The starting design is a nanobody modelled against a nuclear transport factor 2 family protein from Actinomycetota, which it meets with all three CDR loops and part of its framework. Every structure and outcome here is a computed prediction, unconfirmed by experiment.

Target sequence: MDQIVRDVIDAVRRQDWDVVKALLHPYPHWSEPGTAIRGRRNVLARLAAGPVPGPPDFHELRDGQVYRWTSS

Starting nanobody: QWQLVESGGGLVQAGGSLRLSCTASGFLVSEHLMGWYRQTAGNEREWVAFIKADGSTVYADSVKGRFTISRDNAKNTVYLQMNSLKPEDTAVYYCATIHDDDDDGEEDHVYWGQGTPVTVSS

Backbone model:
């Protein structure tokens, strides 16, 4: 598992939303089965509501921040 | 305008120590999450350490126990103390702040310094 993926999941588990925000690009593209979410605030809202996400099948970084996160 | 200036990079032997500094202008480091990132040629930047506004700190697994982030609010400066350096720590180190915007629009909300290169020789 890529370190940035682990870092995001761990921060969500800790409910450390400042860190989660810092690890997300300002306009991330977050996809899970049946759901496509755009925007850091919207992704934070999904992450806060749970469940804690599993590792994605694909992720993309921009400037060291998660820009795409895709789970199937 | 918001500016970040890093200093303190250089050449050091493995096992050595180096202290990086990041002086901010245009905002107070005590009011924002401040961070250090690093980048090797051909790769994306990776986060190293964050210090939050409340003073608490978070470290990437690869540097835990070896690096310490701190700040001096009176000097508006953030530090990265790097101990037990390894050749794989060789990178350009960037100071960054994460702007807390209440709008998740398309703007880039990360401010970067110019970077300070660190080389760890074996």

Numbering runs sequentially along each chain, not by an antibody scheme. The binder's Leu33, Phe50, Val58 and Ile98 cover a target helix bearing Val19, Ala22 and Leu23. Its framework residues Glu44, Arg45 and Trp47 reach target Leu61, Asp63 and Asp7, while its Lys52 and Asp100 form salt bridges with target Asp16 and Lys21. Each new design is built on the best so far, the incumbent.

In CDR1, the binder's Leu33 rests against target Asp18 and Ala22. Does Leu33→Phe weaken or strengthen the predicted grip? It strengthens it, and this design becomes the incumbent. The ring keeps both contacts and adds target Val19, probably covering more of the helix's nonpolar face.

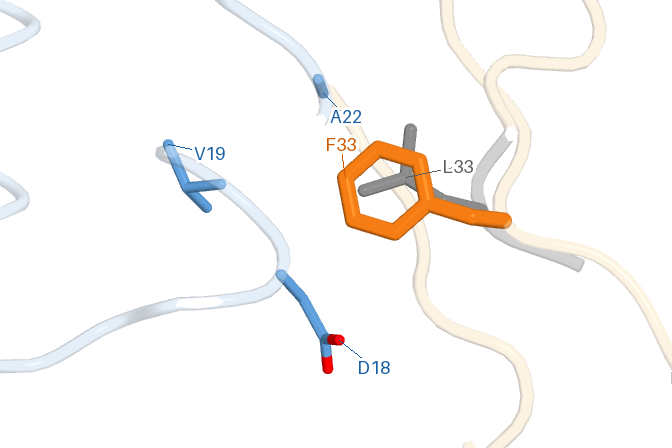
Leu33→Phe beside target Asp18, Val19 and Ala22, with the old side chain gray, the new one orange and target residues blue. These views use one predicted model apiece and draw its polar contacts as dashes; some don't hold up in repeat predictions, and the text doesn't count them.

The binder's Val58, in CDR2, touches target Val19, and its Asp108, in CDR3, pairs with target Arg40. Should Val58→Thr/Asp108→Asn be considered a gain-of-binding design? No, it loses a great deal of predicted binding and is dropped. The nanobody cannot be placed reliably, so there are no contacts to read. A hydroxyl at a nonpolar contact and the loss of a paired charge are both plausible causes.

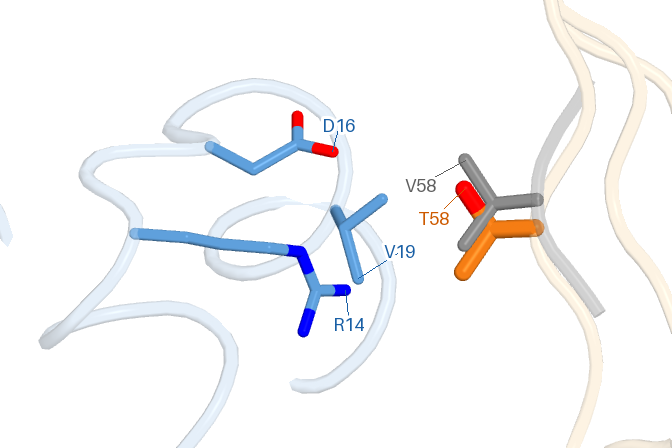
Val58→Thr with target Arg14, Asp16 and Val19.

The binder's Val110, late in CDR3, has no consistent contact with the target. Does Val110→Thr reduce the predicted affinity? No, it raises it, and the substitution is kept. Threonine lies against target Gln65 and hydrogen-bonds to it, suggesting that a polar side chain of valine's size suits this spot. The binder's Tyr37 and Glu44 also gain hydrogen bonds to the target backbone.

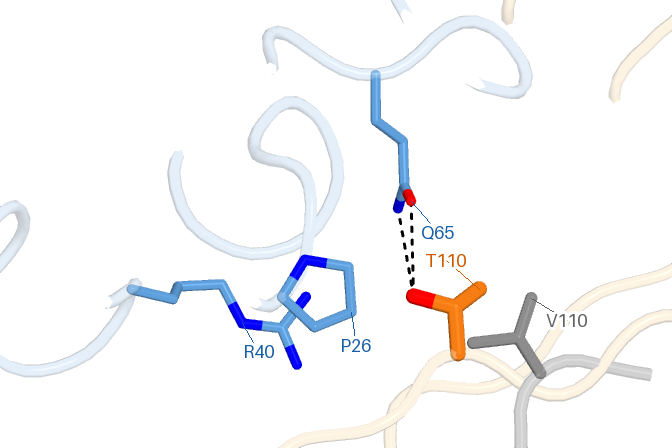
Val110→Thr with target Pro26, Arg40 and Gln65.

The binder's Phe33 now sits on target Asp18 and Ala22, while its CDR3 Glu106 grazes target Arg41. What would you expect from Phe33→Leu/Glu106→Ile? Expect stronger binding, probably, and both substitutions carry forward. Leucine touches the same residues, isoleucine finds no lasting partner, and the binder's His99 and Asp100 gain bonds to target Arg40. CDR3 may have settled differently, but the paired change does not show that leucine beats phenylalanine.

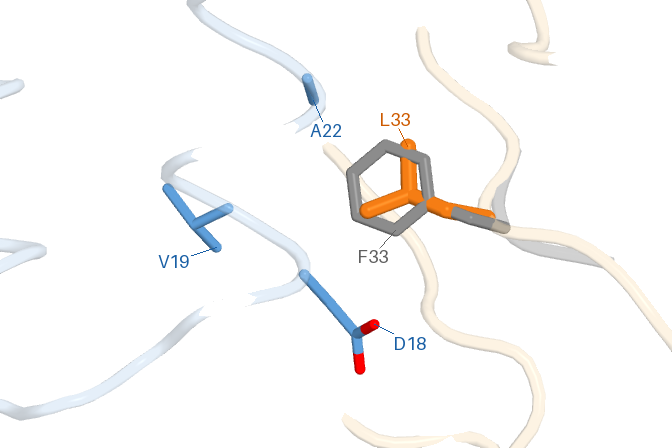
Phe33→Leu with target Asp18, Val19 and Ala22.

Early in CDR3, the binder's Ile98 leans on target Lys21 and Ala22, and its His99 backbone hydrogen-bonds to target Arg40. Would you expect Ile98→Tyr/His99→Trp to help engage the target? No, it is predicted to hinder engagement severely, so the incumbent stands. The backbone bond survives, but Tyr98 touches only target Ala22. The larger rings may fit poorly, though neither can be blamed alone.

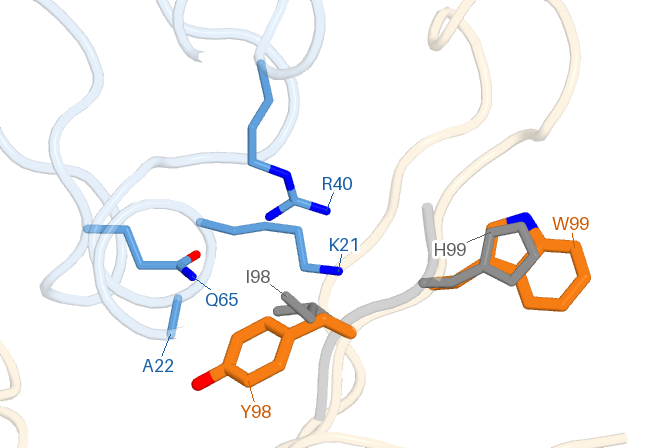
Ile98→Tyr/His99→Trp with target Lys21, Ala22, Arg40 and Gln65.

The binder's Leu33 contacts target Asp18 and Ala22, and its CDR3 His109 brushes target Pro26 and Arg40. What is the predicted binding consequence of Leu33→Asn/His109→Phe? Decline. The drop is steep, no dependable pose emerges, and the design is discarded. Asparagine may be too polar for a site that accepts leucine and phenylalanine, but Phe109 could also be responsible.

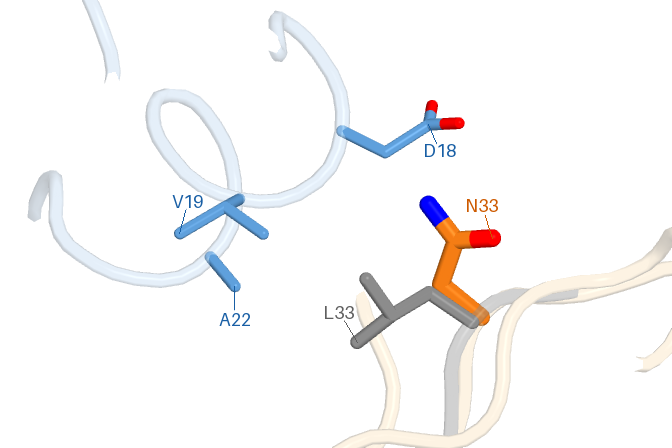
Leu33→Asn with target Asp18, Val19 and Ala22.

The binder's His99 holds target Arg40 through its backbone. Does His99→Asp weaken or strengthen the modelled grip? It weakens it, so histidine stays. Despite the opposite charges, Asp99 hardly reaches the arginine. The binder's Asp108 replaces Asp100 as that residue's salt-bridge partner, and its Asp101 loses a backbone bond to target Arg41, suggesting an unfavorable shift of the loop.

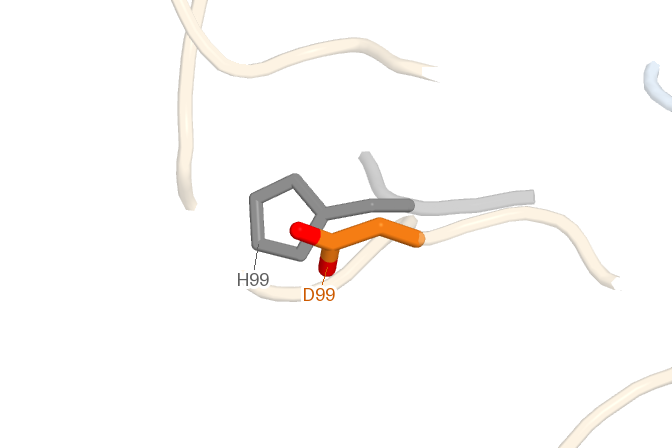
His99→Asp, with no target residue near enough to be drawn.

In CDR2, the binder's Phe50 covers target Val19, Ala22 and Leu23, while its Asp100 bridges to target Lys21 and Arg40. Should Phe50→Arg/Asp100→Thr count as a gain of binding? No, predicted binding falls sharply, and neither substitution is kept. No trustworthy pose remains. Putting a charge on the nonpolar patch and removing an acid from between basic residues could each be costly.

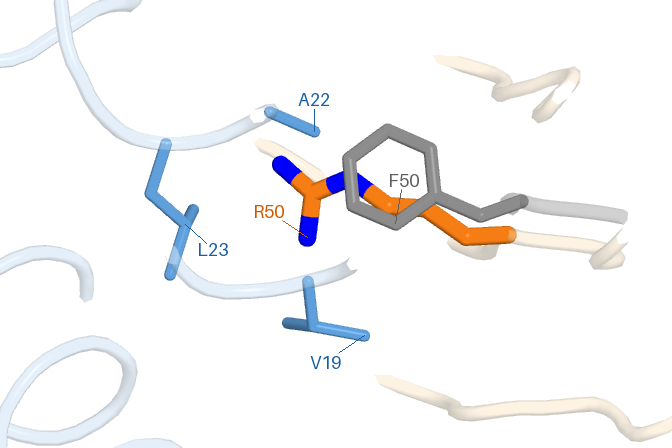
Phe50→Arg with target Val19, Ala22 and Leu23.

The binder's Asp100 lies against target Lys21 and pairs with both it and Arg40. Does Asp100→Glu reduce the computed affinity? No, it leaves it about as is, and the incumbent remains. The longer acid holds only the lysine, but the binder's Asp108 picks up the arginine, which may compensate.

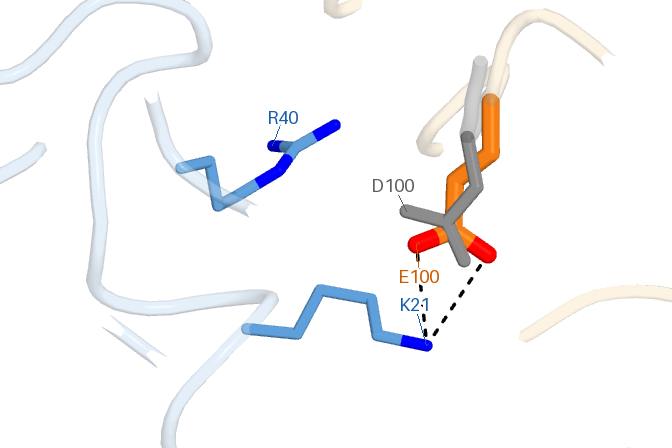
Asp100→Glu with target Lys21 and Arg40.

The binder's Asp102, in CDR3, skims target Arg41, and its Thr110 hydrogen-bonds to target Gln65. What would you expect from Asp102→Glu/Thr110→Met? Expect much weaker binding, so the design is set aside. Glu102 has no stable contact, Met110 touches the glutamine without bonding to it, and the binder's His99 loses its bond to target Arg40. This fits a useful role for threonine's hydroxyl without isolating it.

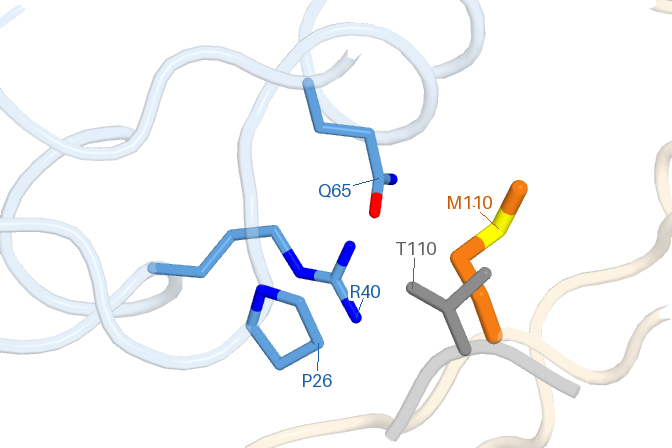
Thr110→Met with target Pro26, Arg40 and Gln65.

The binder's Asp102 still makes only glancing contact with target Arg41. Would you expect Asp102→Val to help engagement? No, predicted engagement seems unaffected, and aspartate is retained. Valine settles against the arginine, while neighboring binder residues gain some bonds to target Arg40 and Arg41 and lose others, apparently an even trade.

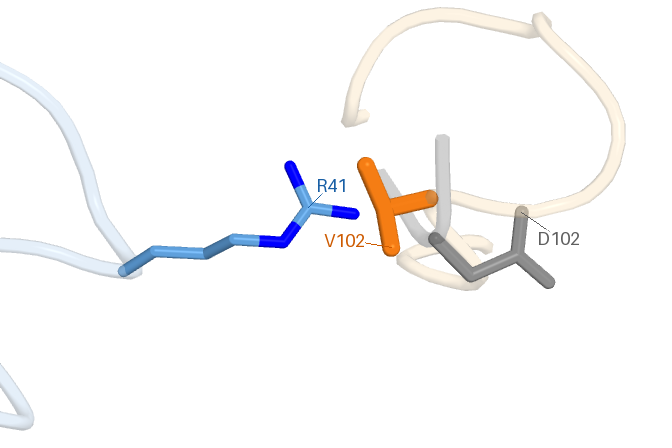
Asp102→Val with target Arg41.

The binder's Asp100 pairs with target Lys21 and Arg40, and its Asp108 rests on target Pro26 and Arg40. What verdict describes the predicted effect of Asp100→Gly/Asp108→Pro on binding? Improvement. Both substitutions join the incumbent. Gly100 bonds to target Lys21 through its backbone, Pro108 nestles against target Pro26 and Tyr27, and the binder's Asp101 takes over the salt bridge to target Arg40. Glycine's freedom and proline's rigidity may together reshape the loop, though their shares are unknown.

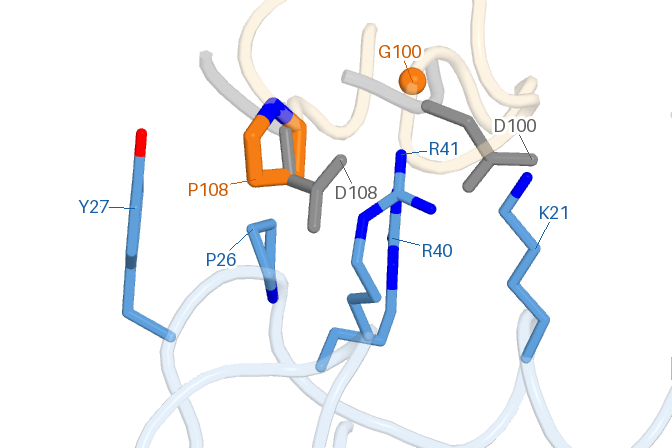
Asp100→Gly/Asp108→Pro with target Lys21, Pro26, Tyr27, Arg40 and Arg41.

In CDR3, the binder's Glu107 hydrogen-bonds to target Tyr27. Does Glu107→Phe weaken or strengthen the predicted grip? Neither, it is essentially unchanged, and glutamate stays. The ring scarcely meets the tyrosine, but the backbone of the binder's Pro108 now bonds to it, perhaps offsetting the loss.

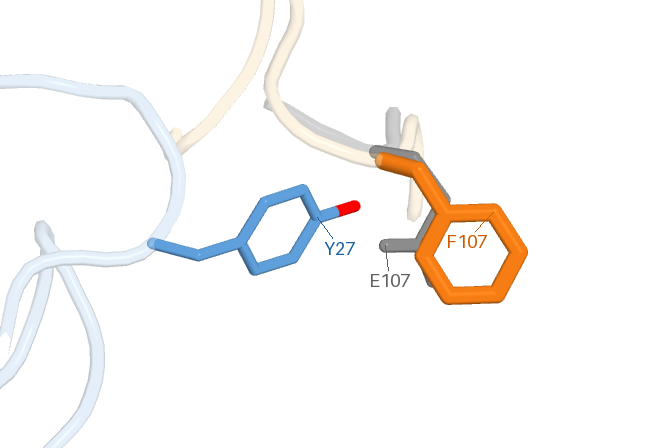
Glu107→Phe with target Tyr27.

The binder's Asp103, also in CDR3, forms a salt bridge with target Arg41, and its Pro108 contacts target Pro26 and Tyr27. Is Asp103→Thr/Pro108→Ile a gain-of-binding design? No, it loses predicted binding heavily and is not adopted. Thr103 has no steady partner, Ile108 lies on target Arg40 instead, and the binder's Asp101 loses its hold on that arginine. Lost charge, lost rigidity or both may be at work.

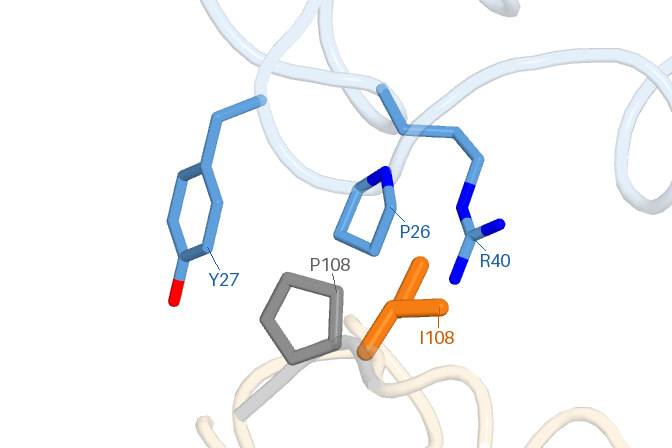
Pro108→Ile with target Pro26, Tyr27 and Arg40.

The binder's Asp101 sits against target Arg40 and Arg41, pairing with the first and hydrogen-bonding to the backbone of the second. Does Asp101→Tyr reduce the predicted affinity? Yes, greatly, so aspartate remains. Tyrosine gives up these interactions and merely brushes target Lys21. A compact acid seems to fit this basic site as a bulky neutral ring cannot.

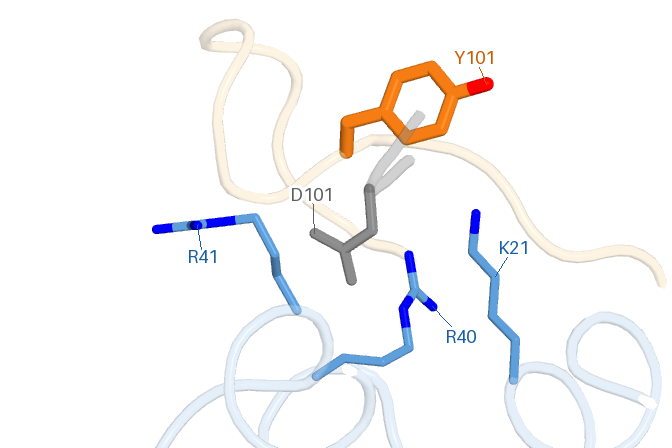
Asp101→Tyr with target Lys21, Arg40 and Arg41.

The binder's His99, now next to Gly100, still bonds to target Arg40 through its backbone. What would you expect from His99→Asp in this setting? Expect far weaker binding, leaving the incumbent in place. Asp99 only grazes target Lys21, the binder's Gly100 loses its bond to that lysine, and its Asp101 no longer rests on target Arg40. An extra acid may distort this already acidic loop.

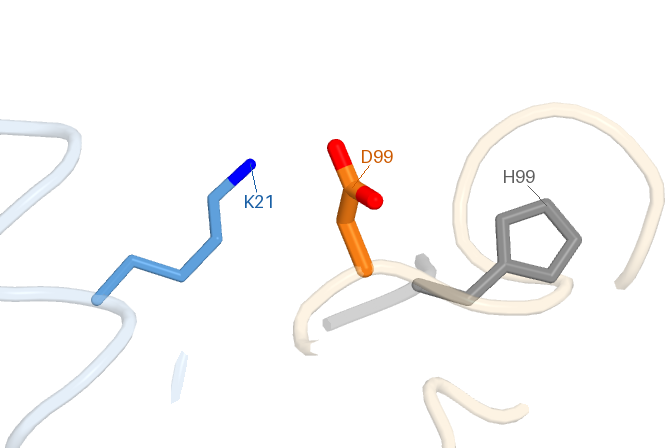
His99→Asp with target Lys21.

The best design overall carries Asp100→Gly/Glu106→Ile/Asp108→Pro/Val110→Thr, with position 33 back at leucine. Its interface is confidently modelled, and it is predicted to bind far better than the start.

Its sequence: QWQLVESGGGLVQAGGSLRLSCTASGFLVSEHLMGWYRQTAGNEREWVAFIKADGSTVYADSVKGRFTISRDNAKNTVYLQMNSLKPEDTAVYYCATIHGDDDDGIEPHTYWGQGTPVTVSS

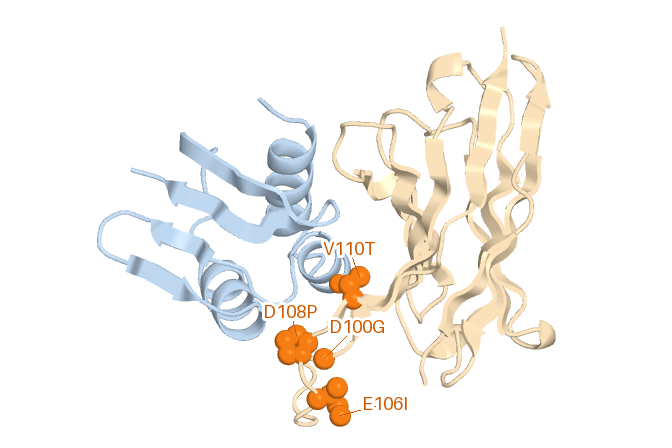
The whole final complex, with the target pale blue, the binder pale orange and the side chains that differ from the start as orange spheres.

Against this target, the predictions favor nonpolar cover for the helix bearing Val19, Ala22 and Leu23, supplied by leucine or phenylalanine at binder position 33 together with Phe50, Val58 and Ile98. Designs with more polar residues at these positions fare much worse, although each carries a second substitution. The binder's Tyr37, Glu44, Arg45, Trp47, Lys52 and Trp112 add surrounding contacts whose importance is untested.

In CDR3, the predictions favor aspartate at 101 facing target Arg40 and Arg41, a small hydrogen-bonding side chain at 110 facing target Gln65, and the combination of Gly100 with Pro108. Binder positions 102 and 107 each tolerate a nonpolar replacement without benefit. The clearest things to avoid are tyrosine at 101 and aspartate at 99: near this basic surface, an acid appears to help only where the loop can present it to a partner.